Interviewer: The target is a DUF2147 domain-containing protein from Bacteroidota, and the sequence may cover just one domain of it.

Target: MKKLFLAIFISGFSFQAIASFTDTLLTGTWKGTSICQIKSSPCHDEISVCHISKTDKEGIYRLIMNKMVNGVEEDMGVLDFTYDAVAGTLSYKDETHNAEWKFSIKGKTMDGTAIVKGQLYRIIKLTKEK

The binder is an antibody Fv, with its heavy chain (HC) and light chain (LC) each numbered sequentially.

Starting design: VH: QVQLQESGPGLVAPSQSLSITCTVSGFSLSRATVNWVRQPPGKGLEWLGMILFGGTTSYNSALKSRLSISKDNSKSQVFLKMNSLHTDDTARYYCARQFFIPIDYWGQGTTVTVSS VL: DIVLTQSPASLSASVGETVTITCRASGNVYDDLAWYQQKQGKSPQLLVYYAEILEDGVPSRFSGSGSGTQYSLKINSLQPDDFGSYYCQHRRQNRYTFGGGTKLEIK

Here is the predicted structure of the unmutated complex.
């Protein structure tokens, strides 16, 4: 009874529930700050808006990473991020420019970094709005 | 090795339409934005428009009524169409990849001459 | 929309000299400014992005700087291969704008 119940529950419900929970957790609009870490740079603190949607590939999420300029979102670009369910992270690395974005997700908060050419460029803190 | 290559008609008559194809390799159009830029002879660079990887387009406001950008992700091709050509549309036309925000890789360009 | 005004429109300099090209924006462009080099008969090439970060393979004698509405590209120890045109560029609301260009001629 325990063995049969556990096997049926794990194979059928647990995997579907985990995938649905992850999609529900991540998809939506996340807003917060991106704080410059380079002092002698024209880099400045920004209000960040990130729109996350699922893709047809498990563990791959589409991120639209925008910033607010005079109350209006400025569309930057769209990137696909890899979600690591064990680490609880979303990450993207651009090998061409040695740039890396990495976010740690904890409930409705997302803490991350942008690293460009191996240097910490920004610390990013987002909260899910919906 | 990211590459973009433009292919166009060369010579086109005024009032007709221009069609240019950009073929890309070394990256996926399903994950990248492509821009179109032109340069008239002896002049500077003029941005024409872009297509986001999801298919949304944005155009130079002065040219918007004459421009159409589309793509076929499976063929790795981006298409530029410009209607109602004038002789001052004579230029070298580039397609270029967008790295997050800046444009990083450019095609070699194709020259289009609009002549009556 | 942001207008980018480059100066000078052209300049001549000798090999080994240091030159500065400026780009003035009609409004604050923050770090969203790039510089391109175009050698005669060639496609533009990205030199600098985020106002001051060099593209891979660009010699360290190039540097970008500035903030707000005032940006500069500095070229130390000019080489013969540096002649050509230079453009600044900004992106806002999925629209790109280029400066008018600066033609650099080597004496």
């Amino acid at each position: 009874m325990k063995k049969l119940f556990l096997a049926i529950f794990i194979s059928g419900f647990s995997f579907q529930a985990i995938a649905s929970f992850t999609d529900t957790l991540l998809t939506g609009t996340w807003k917060g700050t991106s704080i410059c870490q380079i002092k002698s740079s024209p880099c400045h603190d920004e209000i960040s808006v990130c729109h996350i949607s699922k893709t047809d590939k498990e563990g791959i999420y589409r991120l639209i990473m925008n910033k607010m300029v005079n109350g209006v979102e400025e569309d930057m670009g769209v990137l696909d991020f890899t979600y690591d369910a064990v680490a609880g992270t979303l990450s993207y690395k651009d090998e061409t420019h040695n740039a890396e974005w990495k976010f740690s997700i904890k409930g409705k908060t997302m803490d991350g970094t942008a690293i460009v050419k191996g240097q910490l460029y920004r610390i990013i803190k987002l909260t899910k709005e919906k | 090795q990211v590459q973009l290559q433009e292919s166009g008609p060369g010579l086109v008559a005024p009032s007709q339409s221009l069609s240019i194809t950009c073929t890309v390799s070394g990256f996926s159009l399903s994950r990248a934005t492509v821009n179109w830029v032109r340069q008239p002879p002896g002049k500077g660079l003029e941005w024409l428009g872009m297509i986001l990887f999801g298919g949304t387009t944005s155009y130079n406001s002065a040219l918007k009524s004459r421009l159409s950008i589309s793509k076929d992700n499976s063929k790795s091709q981006v298409f530029l169409k410009m209607n109602s050509l004038h002789t001052d549309d004579t230029a070298r036309y580039y397609c270029a990849r967008q790295f997050f925000i800046p444009i990083d890789y450019w095609g070699q360009g194709t020259t289009v001459t609009v002549s009556s | 929309d942001i207008v980018l005004t480059q100066s000078p429109a052209s300049l001549s300099a000798s090999v080994g000299e240091t030159v500065t090209i400026t780009c003035r924006a009609s409004g604050n462009v923050y770090d969203d400014l790039a510089w391109y080099q175009q050698k005669q008969g060639k496609s533009p090439q990205l030199l600098v992005y985020y106002a001051e970060i060099l593209e891979d393979g660009v010699p360290s004698r190039f540097s970008g700087s500035g903030s707000g509405t005032q940006y500069s590209l500095k070229i130390n120890s000019l080489q013969p291969d540096d002649f050509g045109s230079y453009y600044c560029q900004h992106r806002r609301q999925n629209r790109y704008t280029f400066g008018g260009g600066t033609k650099l001629e080597i004496k």

Where does it sit on the target?

Designer: Every structure and binding outcome here is computed, and none is measured. The site is mostly strands, including the target's Glu74 to Asp80, along with a loop around Pro42 and a bit of helix at His97. HC CDR-H3 lies against the target's Met76, Leu79 and Trp101, while LC CDR-L1 and CDR-L2 cover the Pro42 loop and reach Lys117 and Tyr121.

Interviewer: What happens with LC D31Y?

Designer: It comes out behind the starting design in the prediction. LC Asp31, in CDR-L1, rests against the target's Pro42 and Cys43, hydrogen-bonds to Tyr121 and forms a salt bridge with Arg122, although it is also near the like-charged Glu46. Tyrosine keeps the packing, adds His44 and hydrogen-bonds to the Pro42 backbone, but gives up the links to Tyr121 and Arg122. Nearby, LC Tyr50 comes off the target's Tyr121. The extra loop contact apparently does not repay those losses.

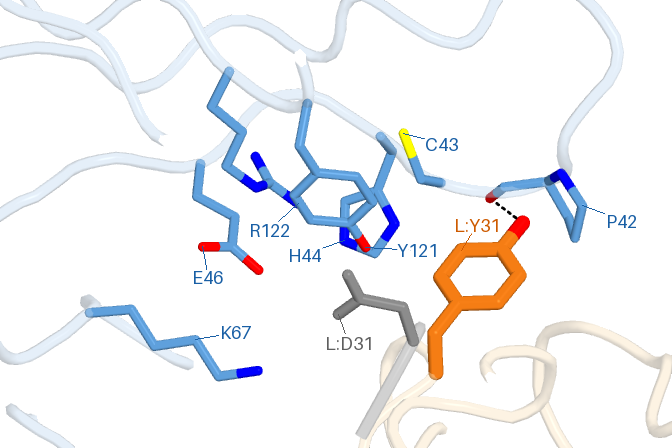
LC D31Y near the target's Pro42, Tyr121 and Arg122, with the old side chain gray, the new one orange and target residues blue. The close-ups each come from a single predicted structure, whose polar contacts are dashed; only those that persist from model to model count as bonds in the text.

Interviewer: How about LC N94Q?

Designer: That swap is predicted to impair binding severely. LC Asn94, in CDR-L3, only grazes the target's Asp75. Glutamine offers the same amide on a longer arm, yet the mutant has no reliable modelled placement on the target. So faint an original contact does not explain the drop.

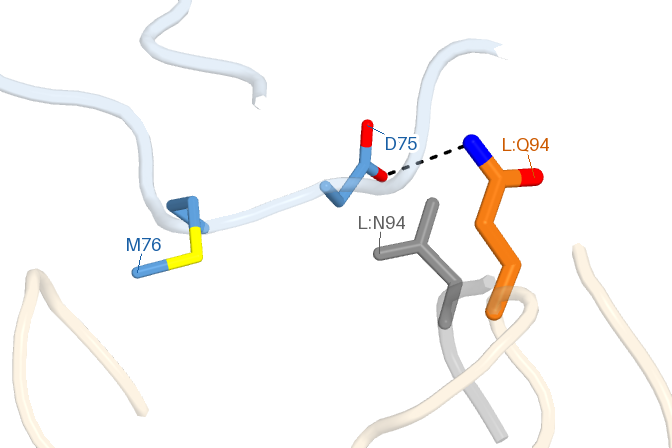
LC N94Q beside the target's Asp75 and Met76.

Interviewer: And LC E55Y?

Designer: It falls far behind in the prediction. LC Glu55, in CDR-L2, hydrogen-bonds to the target's His97, and with tyrosine the complex cannot be modelled with confidence. A carboxylate is a good partner for histidine, so I infer that a bulky neutral ring is a poor substitute here.

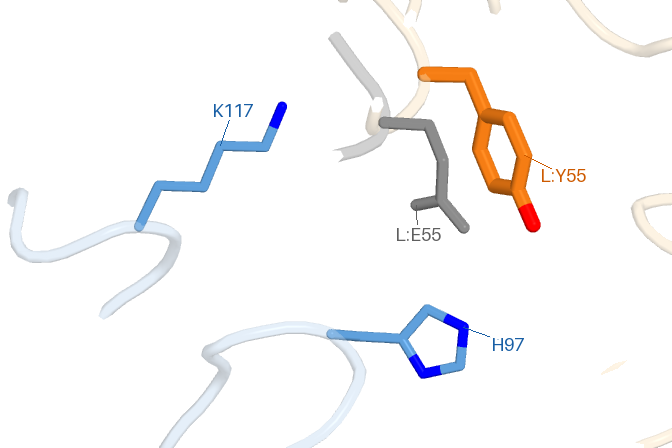
LC E55Y with the target's His97 and Lys117.

Interviewer: What does LC D56E do?

Designer: Predicted binding stays about level, so the starting design remains the running best. LC Asp56, also in CDR-L2, makes a salt bridge with the target's Lys117. The longer glutamate loses it and merely brushes Thr96, which suggests that this bridge contributes little.

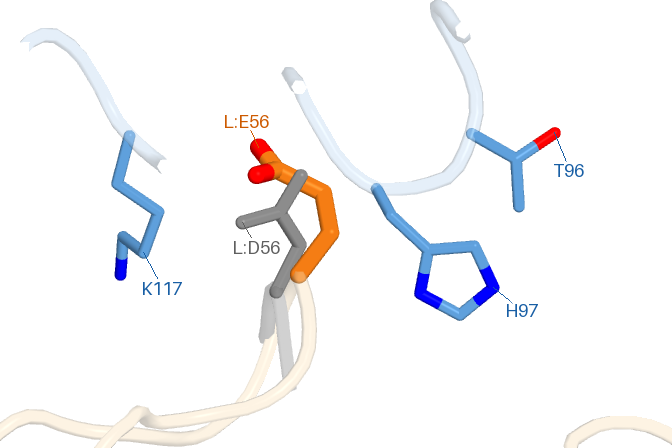
LC D56E near the target's Thr96 and Lys117.

Interviewer: What about LC D32I?

Designer: The prediction puts this mutant far behind. LC Asp32, in CDR-L1, pairs with the target's Lys67 through a salt bridge. Isoleucine is branched and nonpolar, with nothing to offer a lysine's charged tip, and no dependable binding arrangement emerges. Leaving that lysine without a polar partner is a plausible cause.

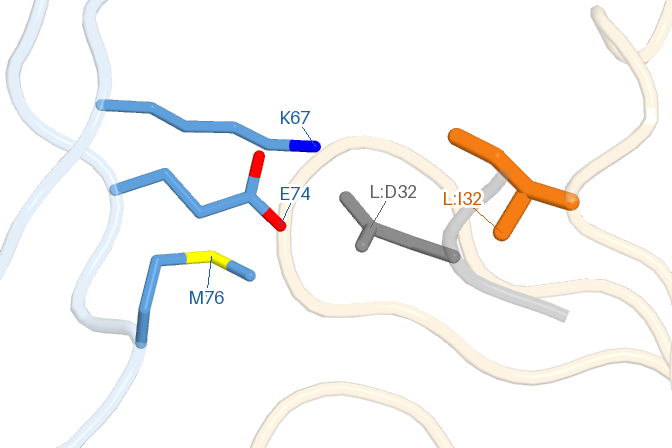
LC D32I with the target's Lys67, Glu74 and Met76.

Interviewer: How does LC N94K fare?

Designer: It is predicted to impair binding badly. One might expect lysine to suit the target's Asp75, which LC Asn94 just reaches, but the mutant's position on the target becomes uncertain. Both replacements are longer than asparagine, so size or the shape of CDR-L3 may matter, though the contacts cannot settle it.

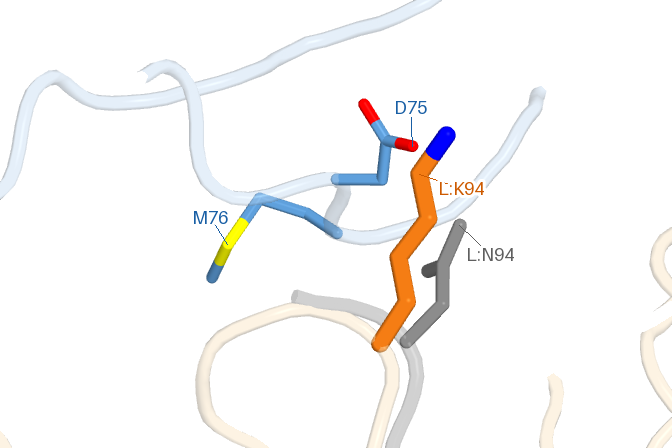
LC N94K laid onto the earlier design's pose, beside the target's Asp75 and Met76.

Interviewer: And LC D31I?

Designer: This one comes out behind in the prediction. Isoleucine still lies against the target's Pro42 and Cys43, but cannot reproduce aspartate's bonds to Tyr121 and Arg122. LC Ala51 and Glu52 also lose their packing against the target's Pro42 and Ser41, respectively. As with tyrosine, covering the loop seems insufficient by itself.

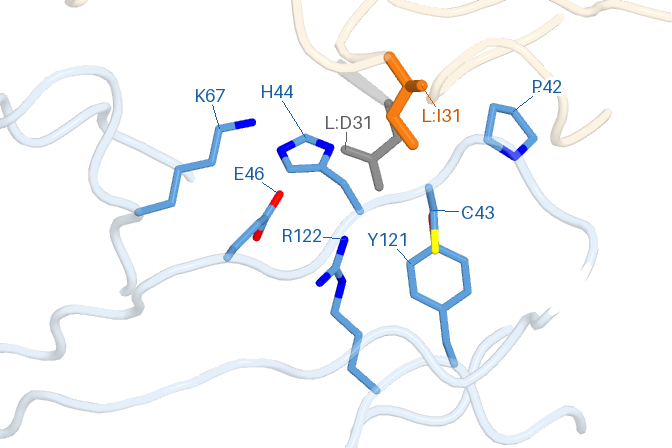
LC D31I among the target's Pro42, Cys43, Tyr121 and Arg122.

Interviewer: What does the prediction say for LC D31R?

Designer: It lands far behind, without a trustworthy model of the complex. Arginine could in principle pair with the target's Glu46, but it puts a long, positive side chain where aspartate meets Arg122. Repulsion or crowding may be responsible. All three replacements are consistent with a preference for a small, polar, acidic residue at LC position 31.

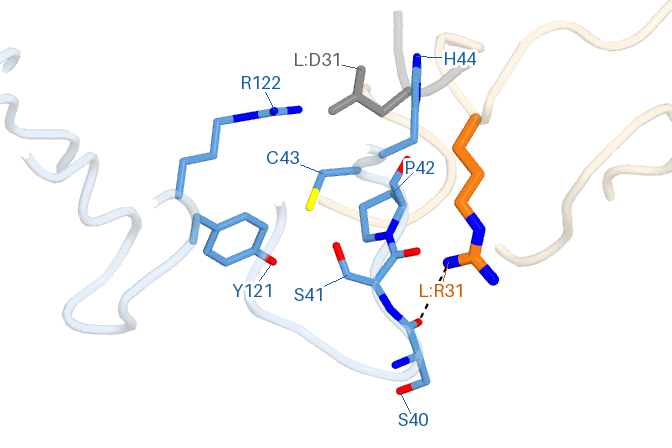
LC D31R with the target's loop from Ser40 to His44, plus Tyr121 and Arg122.

Interviewer: What comes of LC R91K?

Designer: It comes out ahead in the prediction and becomes the running best. LC Arg91, in CDR-L3, hydrogen-bonds to the backbone of the target's Asp75, and lysine keeps both that bond and the positive charge with a slimmer tip. Elsewhere, HC Ile101 shifts from the target's Met76 to His97, and LC Ile53 leaves Tyr121. The same HC Ile101 shift appears with LC D31Y and D31I, so the contacts give no clear reason for the gain.

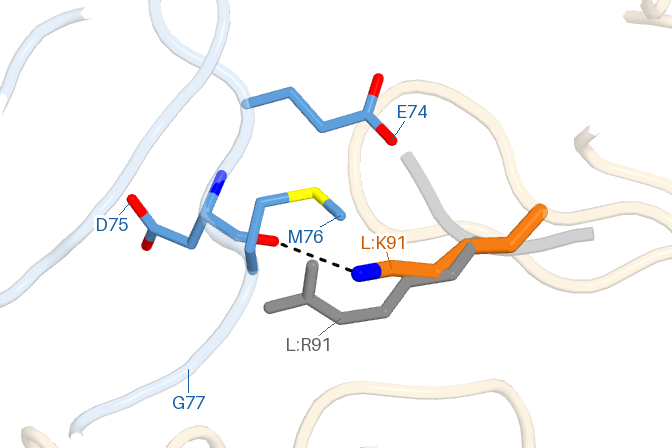
LC R91K beside the target's strand from Glu74 to Gly77.

Interviewer: With that in place, what about HC Q98R?

Designer: The swap is predicted to improve binding, and it joins LC R91K in the running best. HC Gln98, in CDR-H3, makes only glancing contact with the target's Met76, whereas arginine forms a salt bridge with Asp75. LC Lys91 now bridges to the target's Glu74 as well, and the LC Asn94 backbone hydrogen-bonds to that same glutamate. The gain probably comes from giving these adjacent acids positive partners.

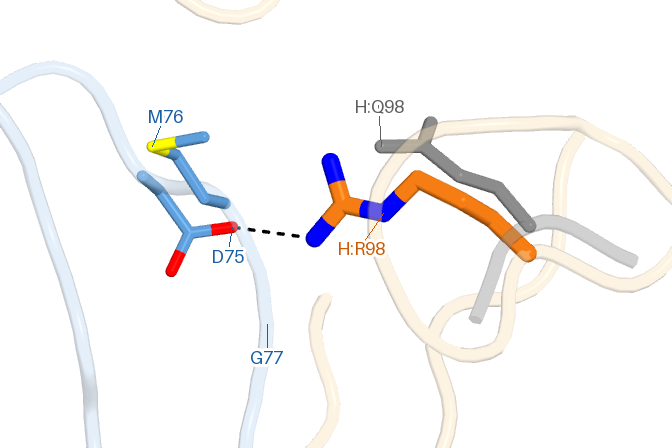
HC Q98R with the target's Asp75, Met76 and Gly77.

Interviewer: How does LC L54I compare?

Designer: It ties with the running best in the prediction and is not kept. By this point LC Leu54, in CDR-L2, hardly meets the target's Lys117, and isoleucine does no more. A backbone hydrogen bond from HC Ser30 to the target's Arg62 appears far from the swap, with no evident benefit.

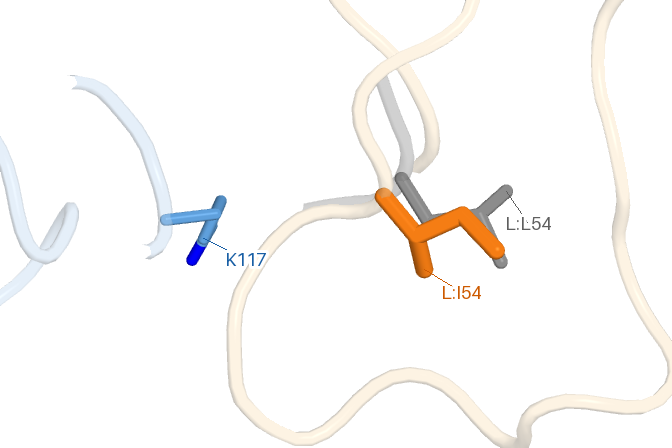
LC L54I next to the target's Lys117.

Interviewer: And HC F99Y?

Designer: Predicted binding is essentially unchanged, so phenylalanine stays. In the running best, HC Phe99 of CDR-H3 sits against the target's Leu79 and Asp94. Tyrosine leaves those and only skims Met76 and Gly77, with no hydrogen bond to the target from its hydroxyl. The exact placement of this ring seems to matter little.

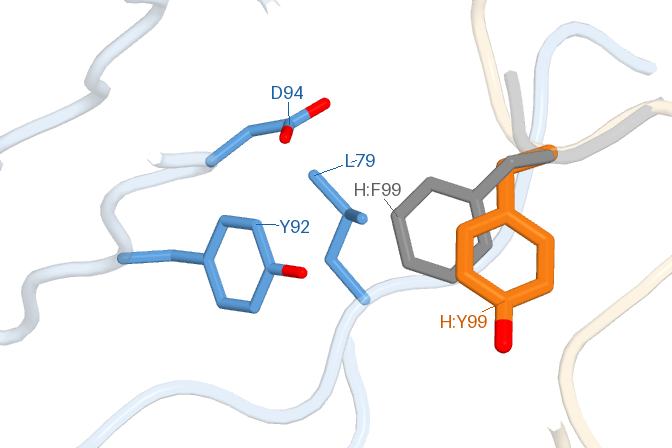
HC F99Y near the target's Leu79, Tyr92 and Asp94.

Interviewer: What happens with LC D32Y?

Designer: The mutant draws level with the running best in the prediction and is not carried forward. In place of aspartate's salt bridge to the target's Lys67, tyrosine hydrogen-bonds to Lys67 and Glu46 and nestles against His44, Lys67 and Met76. Meanwhile, LC Asp31 loses its bridge to the target's Arg122, and LC Asn94 its bond to Glu74, so gains and losses may cancel. Unlike isoleucine, tyrosine still gives the lysine a polar partner, although those two swaps are made in different backgrounds.

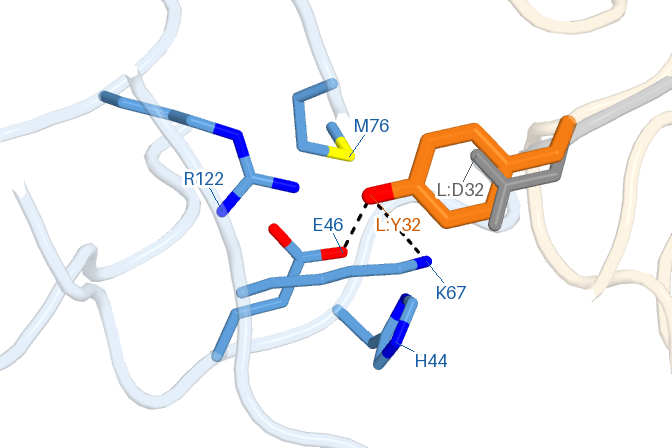
LC D32Y among the target's His44, Glu46, Lys67 and Met76.

Interviewer: What about HC F100W?

Designer: The prediction puts it ahead, making it the new running best. HC Phe100, in CDR-H3, contacts the target's Met65, Met76, Gly77, Leu79 and Trp101. Tryptophan keeps Leu79 and Trp101, trades the others for His97 and Ala99, and hydrogen-bonds to Asp94. A larger ring with an NH donor plausibly suits a hydrophobic patch bordered by an acid. LC Asn94 also gains a hydrogen bond to the target's Asp75 backbone.

The gain comes even though LC Ser67 leaves the target's Pro42, and LC Asp31 and Asp56 lose their salt bridges to Arg122 and Lys117. The Arg122 bridge alone may therefore not explain the preference for LC Asp31.

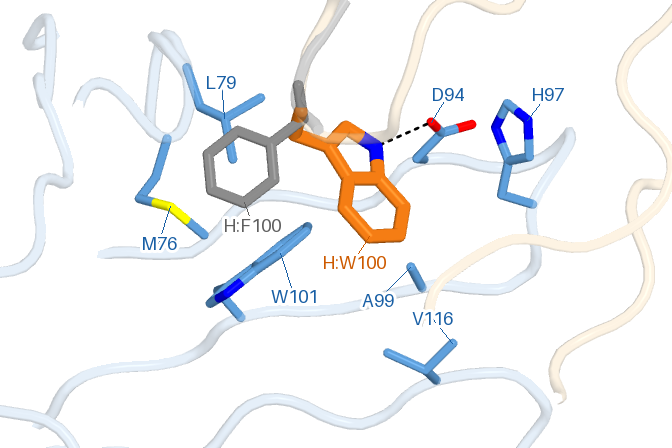
HC F100W with the target's Leu79, Asp94, His97, Ala99 and Trp101.

Interviewer: And HC S30Y?

Designer: It makes no clear difference to predicted binding, and serine stays. HC Ser30, in CDR-H1, hydrogen-bonds to the target's Arg62 through both backbone and side chain, while tyrosine scarcely reaches that arginine. Those bonds appear to be dispensable.

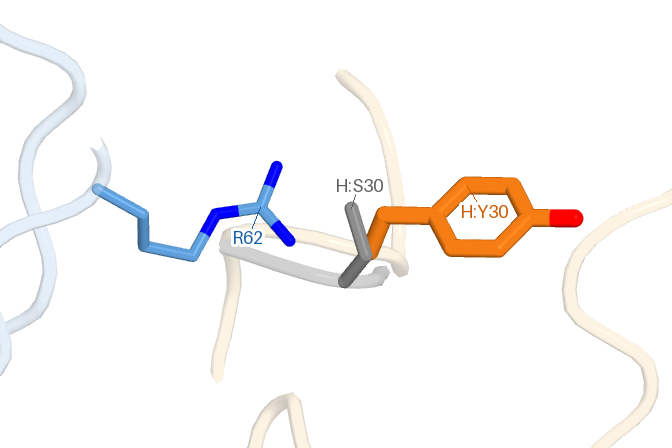
HC S30Y beside the target's Arg62.

Interviewer: Which design is best overall?

Designer: The one with LC R91K and HC Q98R/F100W. It comes out far ahead of the start in the prediction, and its interface is modelled with confidence.

Final design: VH: QVQLQESGPGLVAPSQSLSITCTVSGFSLSRATVNWVRQPPGKGLEWLGMILFGGTTSYNSALKSRLSISKDNSKSQVFLKMNSLHTDDTARYYCARRFWIPIDYWGQGTTVTVSS VL: DIVLTQSPASLSASVGETVTITCRASGNVYDDLAWYQQKQGKSPQLLVYYAEILEDGVPSRFSGSGSGTQYSLKINSLQPDDFGSYYCQHKRQNRYTFGGGTKLEIK

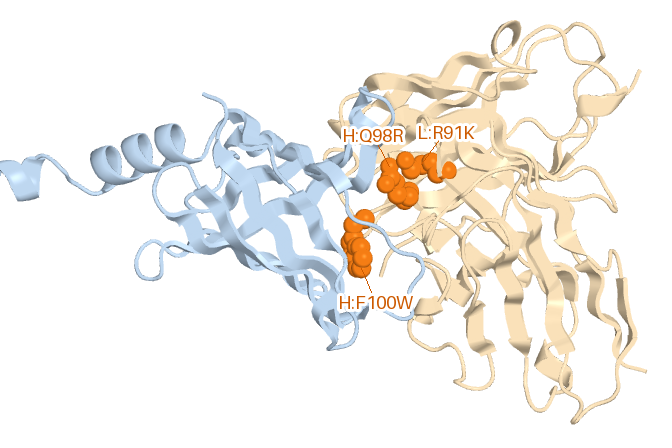
The whole final complex, with the target pale blue, the binder pale orange and the side chains that differ from the start as orange spheres.

Interviewer: So what does this target want from a binder?

Designer: The predictions favor positive side chains facing the target's Glu74 and Asp75, supplied by LC Lys91 and HC Arg98. They also favor a large aromatic that can donate a hydrogen bond, HC Trp100, against the target's Leu79 and Trp101 and within reach of Asp94.

Around those, they favor keeping the small, acidic LC Asp31 by the target's Pro42 and Tyr121, LC Glu55 at His97, and a polar partner for Lys67 at LC position 32, either aspartate or tyrosine. LC Asn94 is best left alone despite its faint starting contact.

The predictions argue against bulky, nonpolar or positive replacements at LC 31, isoleucine at LC 32, tyrosine at LC 55 and longer side chains at LC 94. LC 54 and 56 and HC 30 and 99 tolerate the swaps tried, with no predicted gain.